# Mutations in a minibinder against archaeal caspase-1 p20

The target was an archaeal protein annotated as caspase-1, p20, and the sequence used may represent one domain of it.

Target sequence: MMKVIESLTSKVMQGDGPSCLRLGRLYYVGQGVERNVRTAMALYYSAELSGDVDTLRELGRMFLEGDFAPADARRAAQIYRKAADMGDPYSQLALGRMYQEGTGVEYSSEKAWEYISAAARGGMA

Starting minibinder: SLEDELRKIFDKYIKKFAKKAADDPELVKLLAAIARQVFRHIVANPTPNAKEDFEDQLQFVYDTFLN

Backbone model:
């Protein structure tokens, strides 16, 4: 555990999105480190800034479902939008559904169609 | 230069982070790393409002994680 934490911390200081996410979850539950939710939230913000599409997709899910994070639909939508605009089909579908439901965003059938259509096109590739 | 102006903002906020979170030096280190990420992003993707954008983002970090 201590070697894992040291390795993750080193990669976090380099801006590695997946490592920020992994270390953030360890701080959120207090495994191998003393629990620190504020530090976890800062690590998730760092993970978001990395621009790694897989990391963004997982962060969006975590905030939407309240998994390793407090549920925050507005923040989930913001994160999903970044991944969706980079072409991630899962995030496009998730964001499209959020627009259909008015979850974390104001209801918009036009935005829903835009993202759902993009997800269908990306899934065909 | 823009980079010199951004460094002044960076130094200002590092001092603010260290003052507010003096009891949590690991958090200060992390927030400094985040500030460096924001700096690199703005330098790589410059806009006409880069100084305001940088300051606003660092103030957002301060308000969100230290207040």
């Amino acid at each position: 555990m201590m070697k894992v934490i040291e390795s993750l911390t080193s990669k976090v200081m380099q801006g590695d999105g997946p490592s920020c996410l992994r270390l953030g979850r360890l701080y959120y539950v207090g495994q191998g480190v003393e629990r620190n939710v504020r530090t976890a939230m800062a690590l998730y913000y760092s993970a978001e800034l990395s621009g790694d599409v897989d990391t963004l997709r997982e962060l969006g899910r975590m905030f939407l479902e309240g998994d390793f994070a407090p549920a925050d639909a507005r923040r989930a939508a913001q994160i999903y939008r970044k991944a969706a605009d980079m072409g991630d089909p899962y995030s496009q579908l998730a964001l499209g559904r959020m627009y259909q439901e008015g979850t974390g965003v104001e209801y918009s059938s036009e935005k829903a169609w835009e993202y759902i259509s993009a997800a269908a096109r990306g899934g065909m590739a | 230069s823009l980079e010199d102006e951004l460094r002044k903002i960076f130094d200002k906020y590092i001092k603010k982070f260290a003052k507010k979170a003096a009891d949590d030096p690991e958090l200060v280190k992390l927030l400094a790393a985040i500030a460096r990420q924001v700096f690199r992003h703005i330098v790589a993707n410059p806009t006409p409002n880069a100084k305001e954008d940088f300051e606003d983002q660092l103030q957002f970090v301060y308000d969100t994680f230290l207040n």

The site was mostly helical, centred on the target stretch from R38 to S50. In the starting design, binder helix 2 laid L30, I34 and Q37 along this stretch, while F60, V61 and F65 of binder helix 3 gathered around target Y45.

All structures and effects on binding described here were computed, and none was measured in a laboratory. Each variant was made from, and compared with, the best design so far, called the baseline.

## L30D+V61P

The predicted interface for L30D+V61P was worse than that of the baseline. Binder L30 had rested on target A42 and L43, and binder V61 on target Y45. The variant could not be placed reliably, so its contacts were unknown. Aspartate brings a charge to a nonpolar patch, and proline interrupts the backbone hydrogen bonding of a helix, so either mutation could have been responsible. Neither was kept.

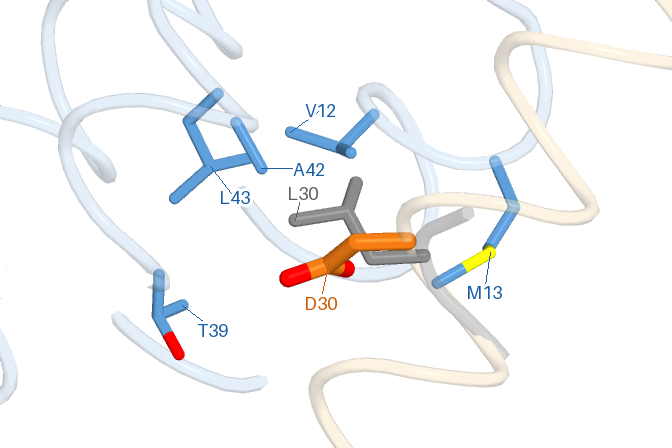
Binder L30D laid onto the baseline pose near target A42 and L43, with the old side chain gray, the new one orange and target residues blue. In every panel, a dashed line is a polar contact in that particular model; the text follows the consensus of the predictions, so the two can differ.

## Q37H+L66F

With Q37H+L66F introduced, predicted affinity fell. Binder Q37 had hydrogen-bonded to both the backbone and side chain of target S46 and leaned on L49, whereas binder L66, in helix 3, only grazed target R38. No dependable binding geometry emerged. A rigid histidine ring may have fitted poorly beside S46, but the added bulk of phenylalanine could also have interfered. The baseline stayed.

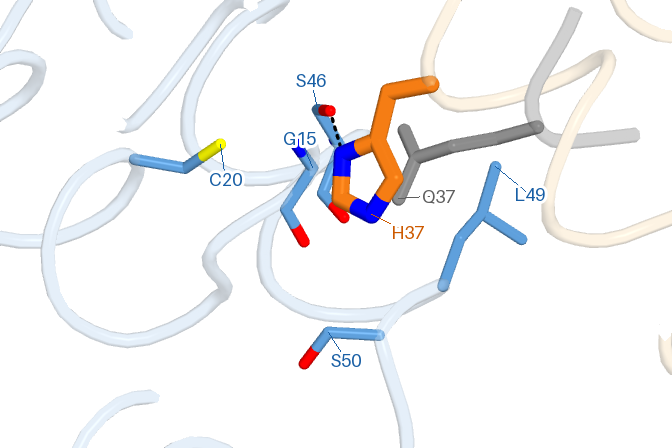
Binder Q37H beside target G15, S46, L49 and S50.

## L27H+F65Q

Relative to the baseline, L27H+F65Q was predicted to disfavor complex formation. Binder F65 had covered target M41, A42 and Y45, with its backbone hydrogen-bonded to target R38. Binder L27, in helix 2, had brushed target R38, T39 and A42. The variant's placement was uncertain, and it was dropped. Trading a broad aromatic surface for a polar amide was a plausible cause, although F65Q was not tested alone.

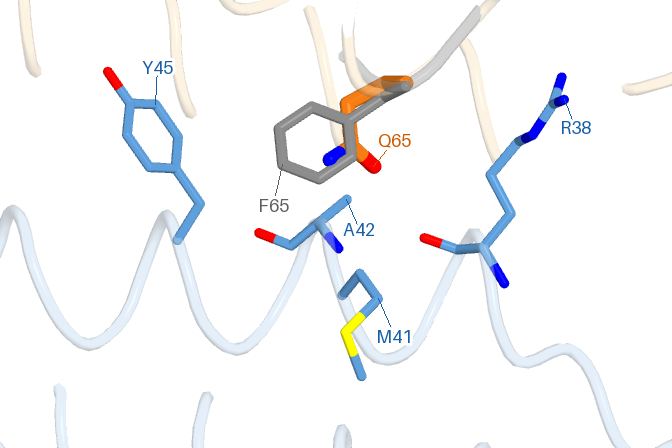
Binder F65Q laid onto the baseline pose, with target R38, M41, A42 and Y45.

## A33Q+I34Y

The binder with A33Q+I34Y underperformed the baseline in predicted binding. In the middle of binder helix 2, I34 had nestled among target A42, Y45 and S46, and A33 had lightly met target M13. Both replacements were larger and more polar, and may have crowded the closely facing helices. With no trustworthy model of the complex, this remained an inference. Both were discarded.

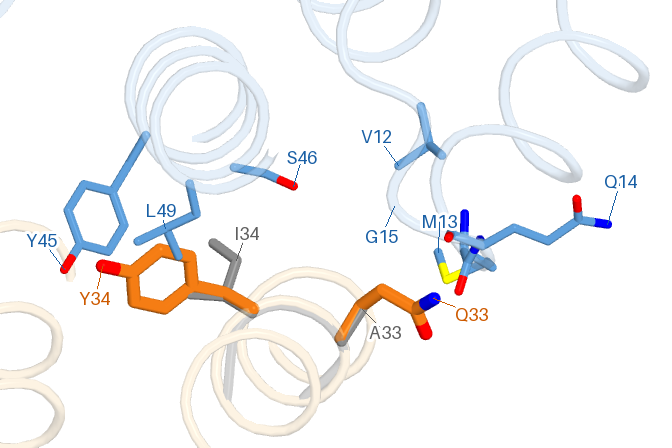
Binder A33Q+I34Y laid onto the baseline pose, near target M13, Y45, S46 and L49.

## I34M+F60W

For I34M+F60W, the computed interface was poorer than the baseline's. Binder I34 and F60 had both touched target Y45, from helices 2 and 3 respectively, and their replacements could not be located with confidence. Methionine is more flexible than isoleucine and tryptophan is bulkier than phenylalanine, so the result suggested that shape mattered here as well as hydrophobicity. The pair was not carried forward.

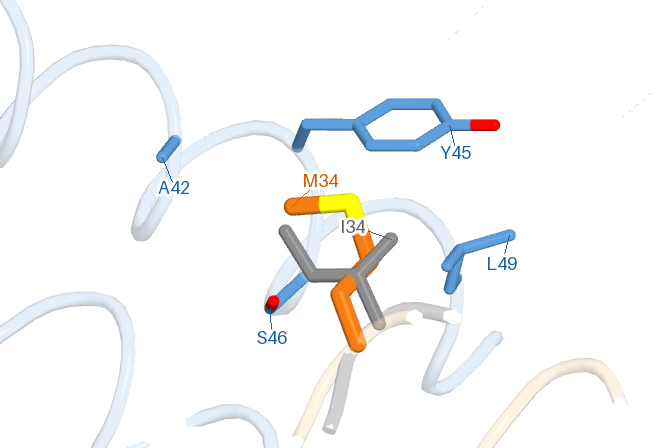
Binder I34M among target A42, Y45, S46 and L49.

## F60L

With F60L introduced, modelled affinity held about steady. The binder's phenylalanine had lain against target Y45, while the leucine made no consistent contact with the target. The hydrogen bond from the backbone of binder F65 to target R38 also disappeared. Neither interaction therefore seemed essential in this background. The baseline retained F60.

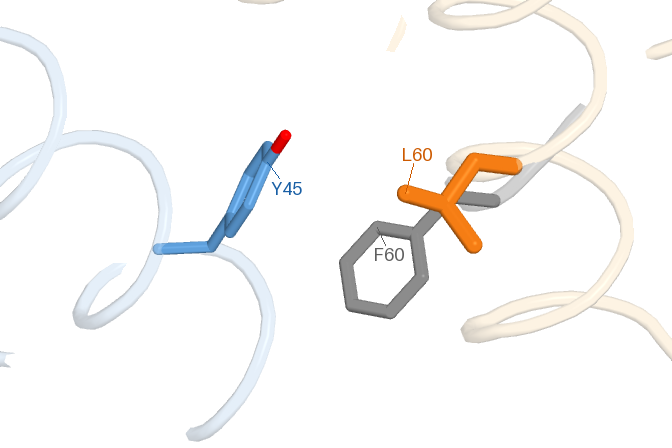
Binder F60L next to target Y45.

## Q37V

Q37V seemed to leave predicted complex formation largely unaffected. The binder's valine gave up glutamine's hydrogen bonds to target S46 and its packing against L49, and only skimmed target G15. The contacts did not explain this tolerance. One possibility was that the hydrogen bonds did little more than repay the cost of taking the amide out of water. Q37 stayed.

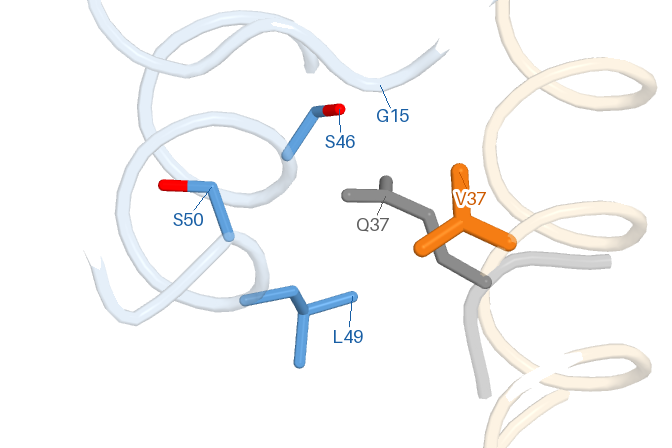
Binder Q37V with target G15, S46, L49 and S50.

## I34N+Q37I

The binder with I34N+Q37I was predicted to bind less well than the baseline. The original binder residues had both met target S46, and the variant had no reliable docked arrangement. Since the similar Q37V had been tolerated, suspicion fell on I34N, which put a polar amide where isoleucine had also packed against target A42 and Y45. The pair did not isolate that effect, and it was set aside.

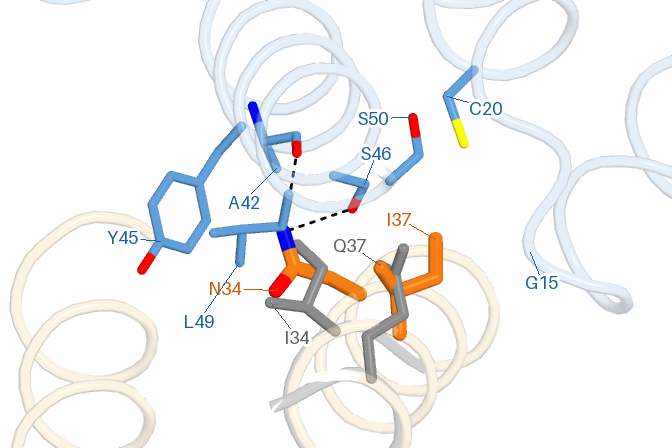
Binder I34N+Q37I near target A42, Y45, S46 and L49.

## L30V

The predicted interface for L30V was far better than that of the baseline. Binder V30 sat on target A42 and L43, just as leucine had, while binder V61 lost its packing against target Y45. The contacts alone did not account for so large a gain. Valine is shorter and branches nearer the backbone, which may have let helix 2 seat more comfortably on this nonpolar patch. L30V became the baseline.

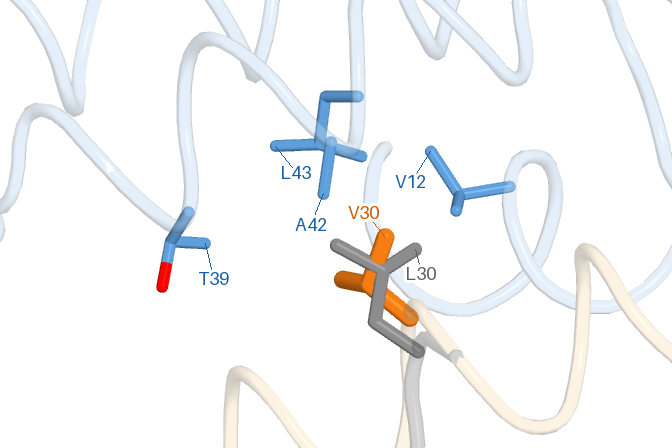
Binder L30V with target V12, T39, A42 and L43.

## E26P+V38I

With E26P+V38I introduced, predicted affinity rose. Glancing contacts became firm packing at both positions: binder P26 against target Y27, and binder I38 against target L49. Proline is well tolerated at the beginning of a helix, where position 26 sat, and its ring pairs well with aromatic faces. Farther along helix 2, isoleucine's extra carbon plausibly improved the reach to L49. Their shares of the gain could not be separated, and both joined the baseline.

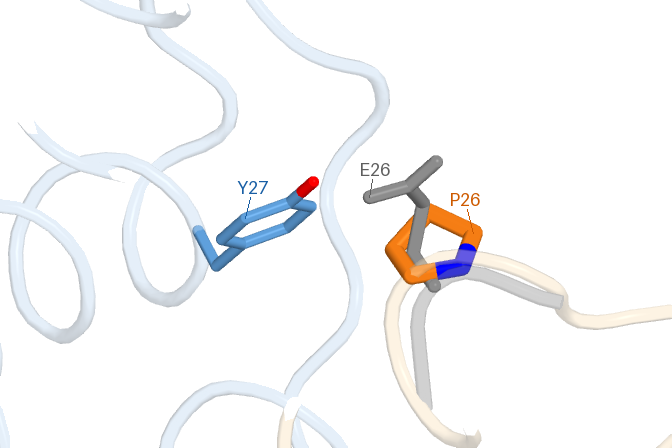
Binder E26P beside target Y27.

## F60Y

The computed interface for F60Y was about equal to the baseline's. Binder Y60 lay against target Y45, as phenylalanine had. Its added hydroxyl found no hydrogen-bond partner on the target, consistent with one aromatic ring simply standing in for another. The mutation was not adopted.

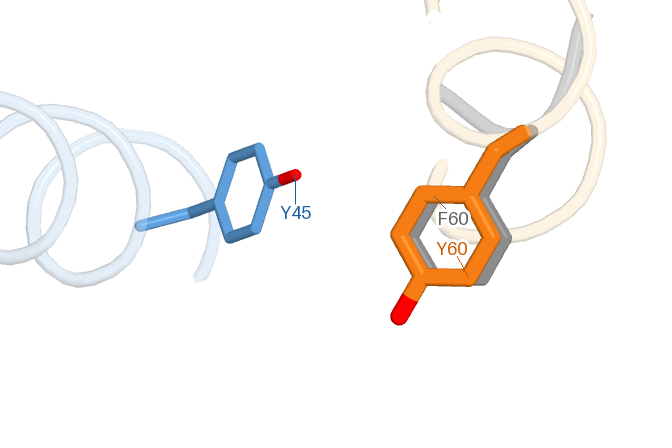
Binder F60Y next to target Y45.

## V30Y

With V30Y introduced, expected affinity dropped. Binder Y30 kept target L43 and spread across V12, M13, L23, Y27 and T39, but lost valine's contact with A42. Touching more of the target evidently did not mean fitting it better. Together with valine's advantage over leucine, this suggested that bulk at position 30 hindered close seating of the helix. V30 remained.

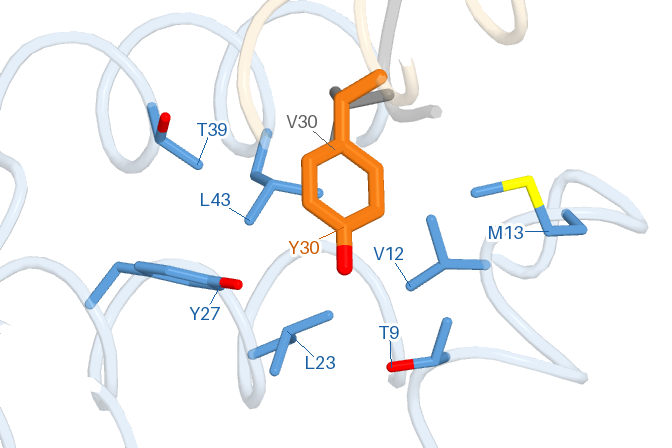
Binder V30Y among target V12, M13, L23, Y27, T39 and L43.

## P26D+F60Y

Relative to the baseline, P26D+F60Y left predicted complex formation about the same. Binder D26 preserved the packing against target Y27 and added a hydrogen bond to it, while binder Y60 again met target Y45. As F60Y alone had been neutral, aspartate appeared to be a fair substitute for proline, perhaps because both are compact and suit the first turn of a helix. The baseline was unchanged.

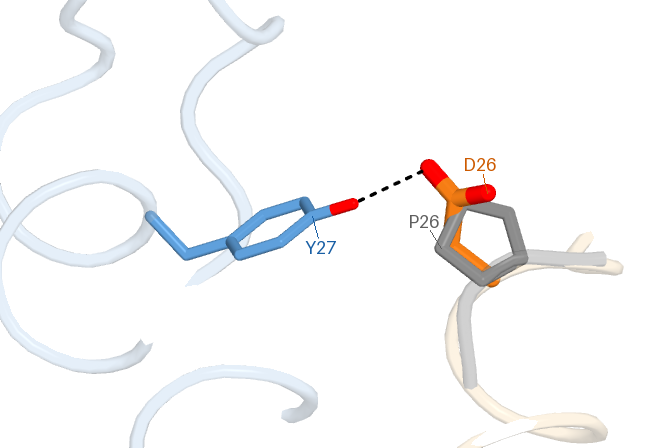
Binder P26D beside target Y27.

## P26E+K29E

The binder with P26E+K29E fell short of the baseline in modelled binding. Binder E26 lay against target Y27 and hydrogen-bonded to it, as the tolerated aspartate had. A turn along helix 2, binder K29 had rested on target M13, which E29 scarcely reached. Loss of lysine's long aliphatic stem, the flexibility of E26 or repulsion between the two glutamates could each have contributed. Neither mutation was kept.

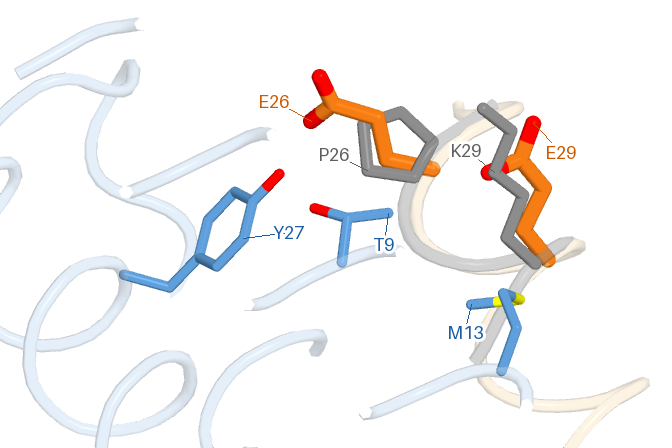
Binder P26E+K29E with target T9, M13 and Y27.

## H41Q+F60H

For H41Q+F60H, the predicted interface was better than the baseline's. Late in binder helix 2, H41 had made no lasting target contact, whereas Q41 hydrogen-bonded to the backbone of target L49. Binder H60 only grazed target Y45, where phenylalanine had packed, and binder V61 regained its contact with that ring. Glutamine's flexible reach to the backbone was an attractive explanation, but the rearrangement around Y45 might also have helped. Both mutations entered the baseline.

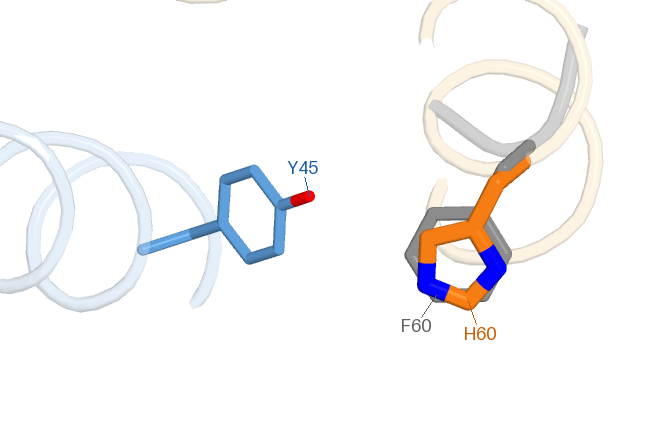
Binder F60H next to target Y45.

## K29I+I34T

With K29I+I34T introduced, computed affinity fell. Binder T34 kept target Y45 but lost isoleucine's contacts with A42 and S46. Binder K29 only brushed target M13 in this baseline, and I29 made similarly faint contact with T9 and M13. Elsewhere, binder A33 gained packing against target V12, and binder Q37 lost its packing against target S46. The smaller, more polar threonine probably underfilled the centre of the interface, although K29I could have contributed. The baseline stood.

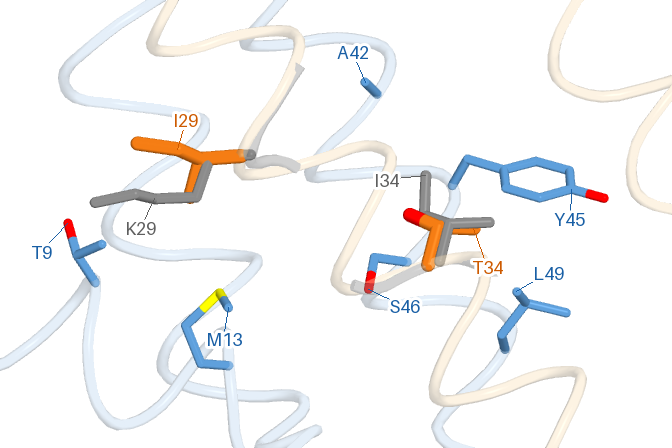
Binder K29I+I34T near target T9, M13, A42, Y45 and S46.

## Final design: E26P+L30V+V38I+H41Q+F60H

Best design overall: SLEDELRKIFDKYIKKFAKKAADDPPLVKVLAAIARQIFRQIVANPTPNAKEDFEDQLQHVYDTFLN

This design was predicted to bind far better than the start, and its interface was modelled with confidence. Around the nonpolar centre, binder loop residue D24 formed a hydrogen bond to target N36 and a salt bridge with target R38, while binder R36 hydrogen-bonded to the backbone of target M13.

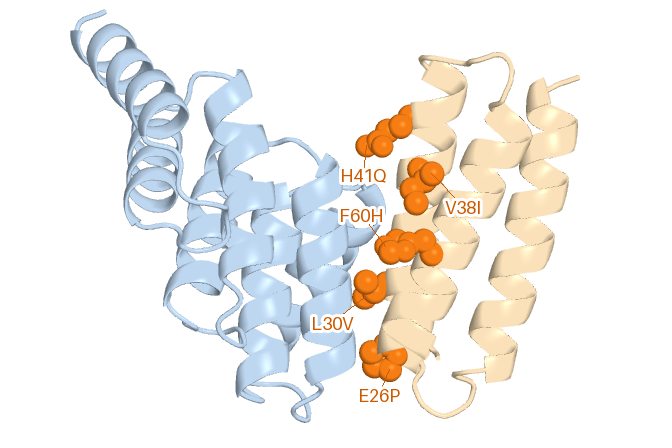
The final complex, with the target pale blue, the binder pale orange and side chains that differ from the start as orange spheres.

## What the predictions favored for this target

The predictions favored a binder helix presenting closely fitted aliphatic side chains to target A42, L43, Y45, S46 and L49. The clearest preference was for a small nonpolar residue at binder position 30, where valine surpassed both leucine and tyrosine. Isoleucine appeared best at 34: every variant that replaced it fared worse, though each carried a second mutation. Binder F65 covered target M41, A42 and Y45, with support from only one paired variant.

Toward the edges, the favored binder had proline or aspartate at 26 against target Y27, isoleucine at 38 against target L49, and glutamine at 41 reaching the L49 backbone, all inferred from paired mutations. Position 60 accepted phenylalanine, leucine, tyrosine and, alongside Q41, histidine. Position 37 tolerated valine despite the lost hydrogen bonds.

The predictions argued against bulk at binder position 30. More tentatively, they disfavored charge at 30, polar or differently shaped residues at 34, glutamates at both 26 and 29, proline within helix 3 and loss of the aromatic ring at 65.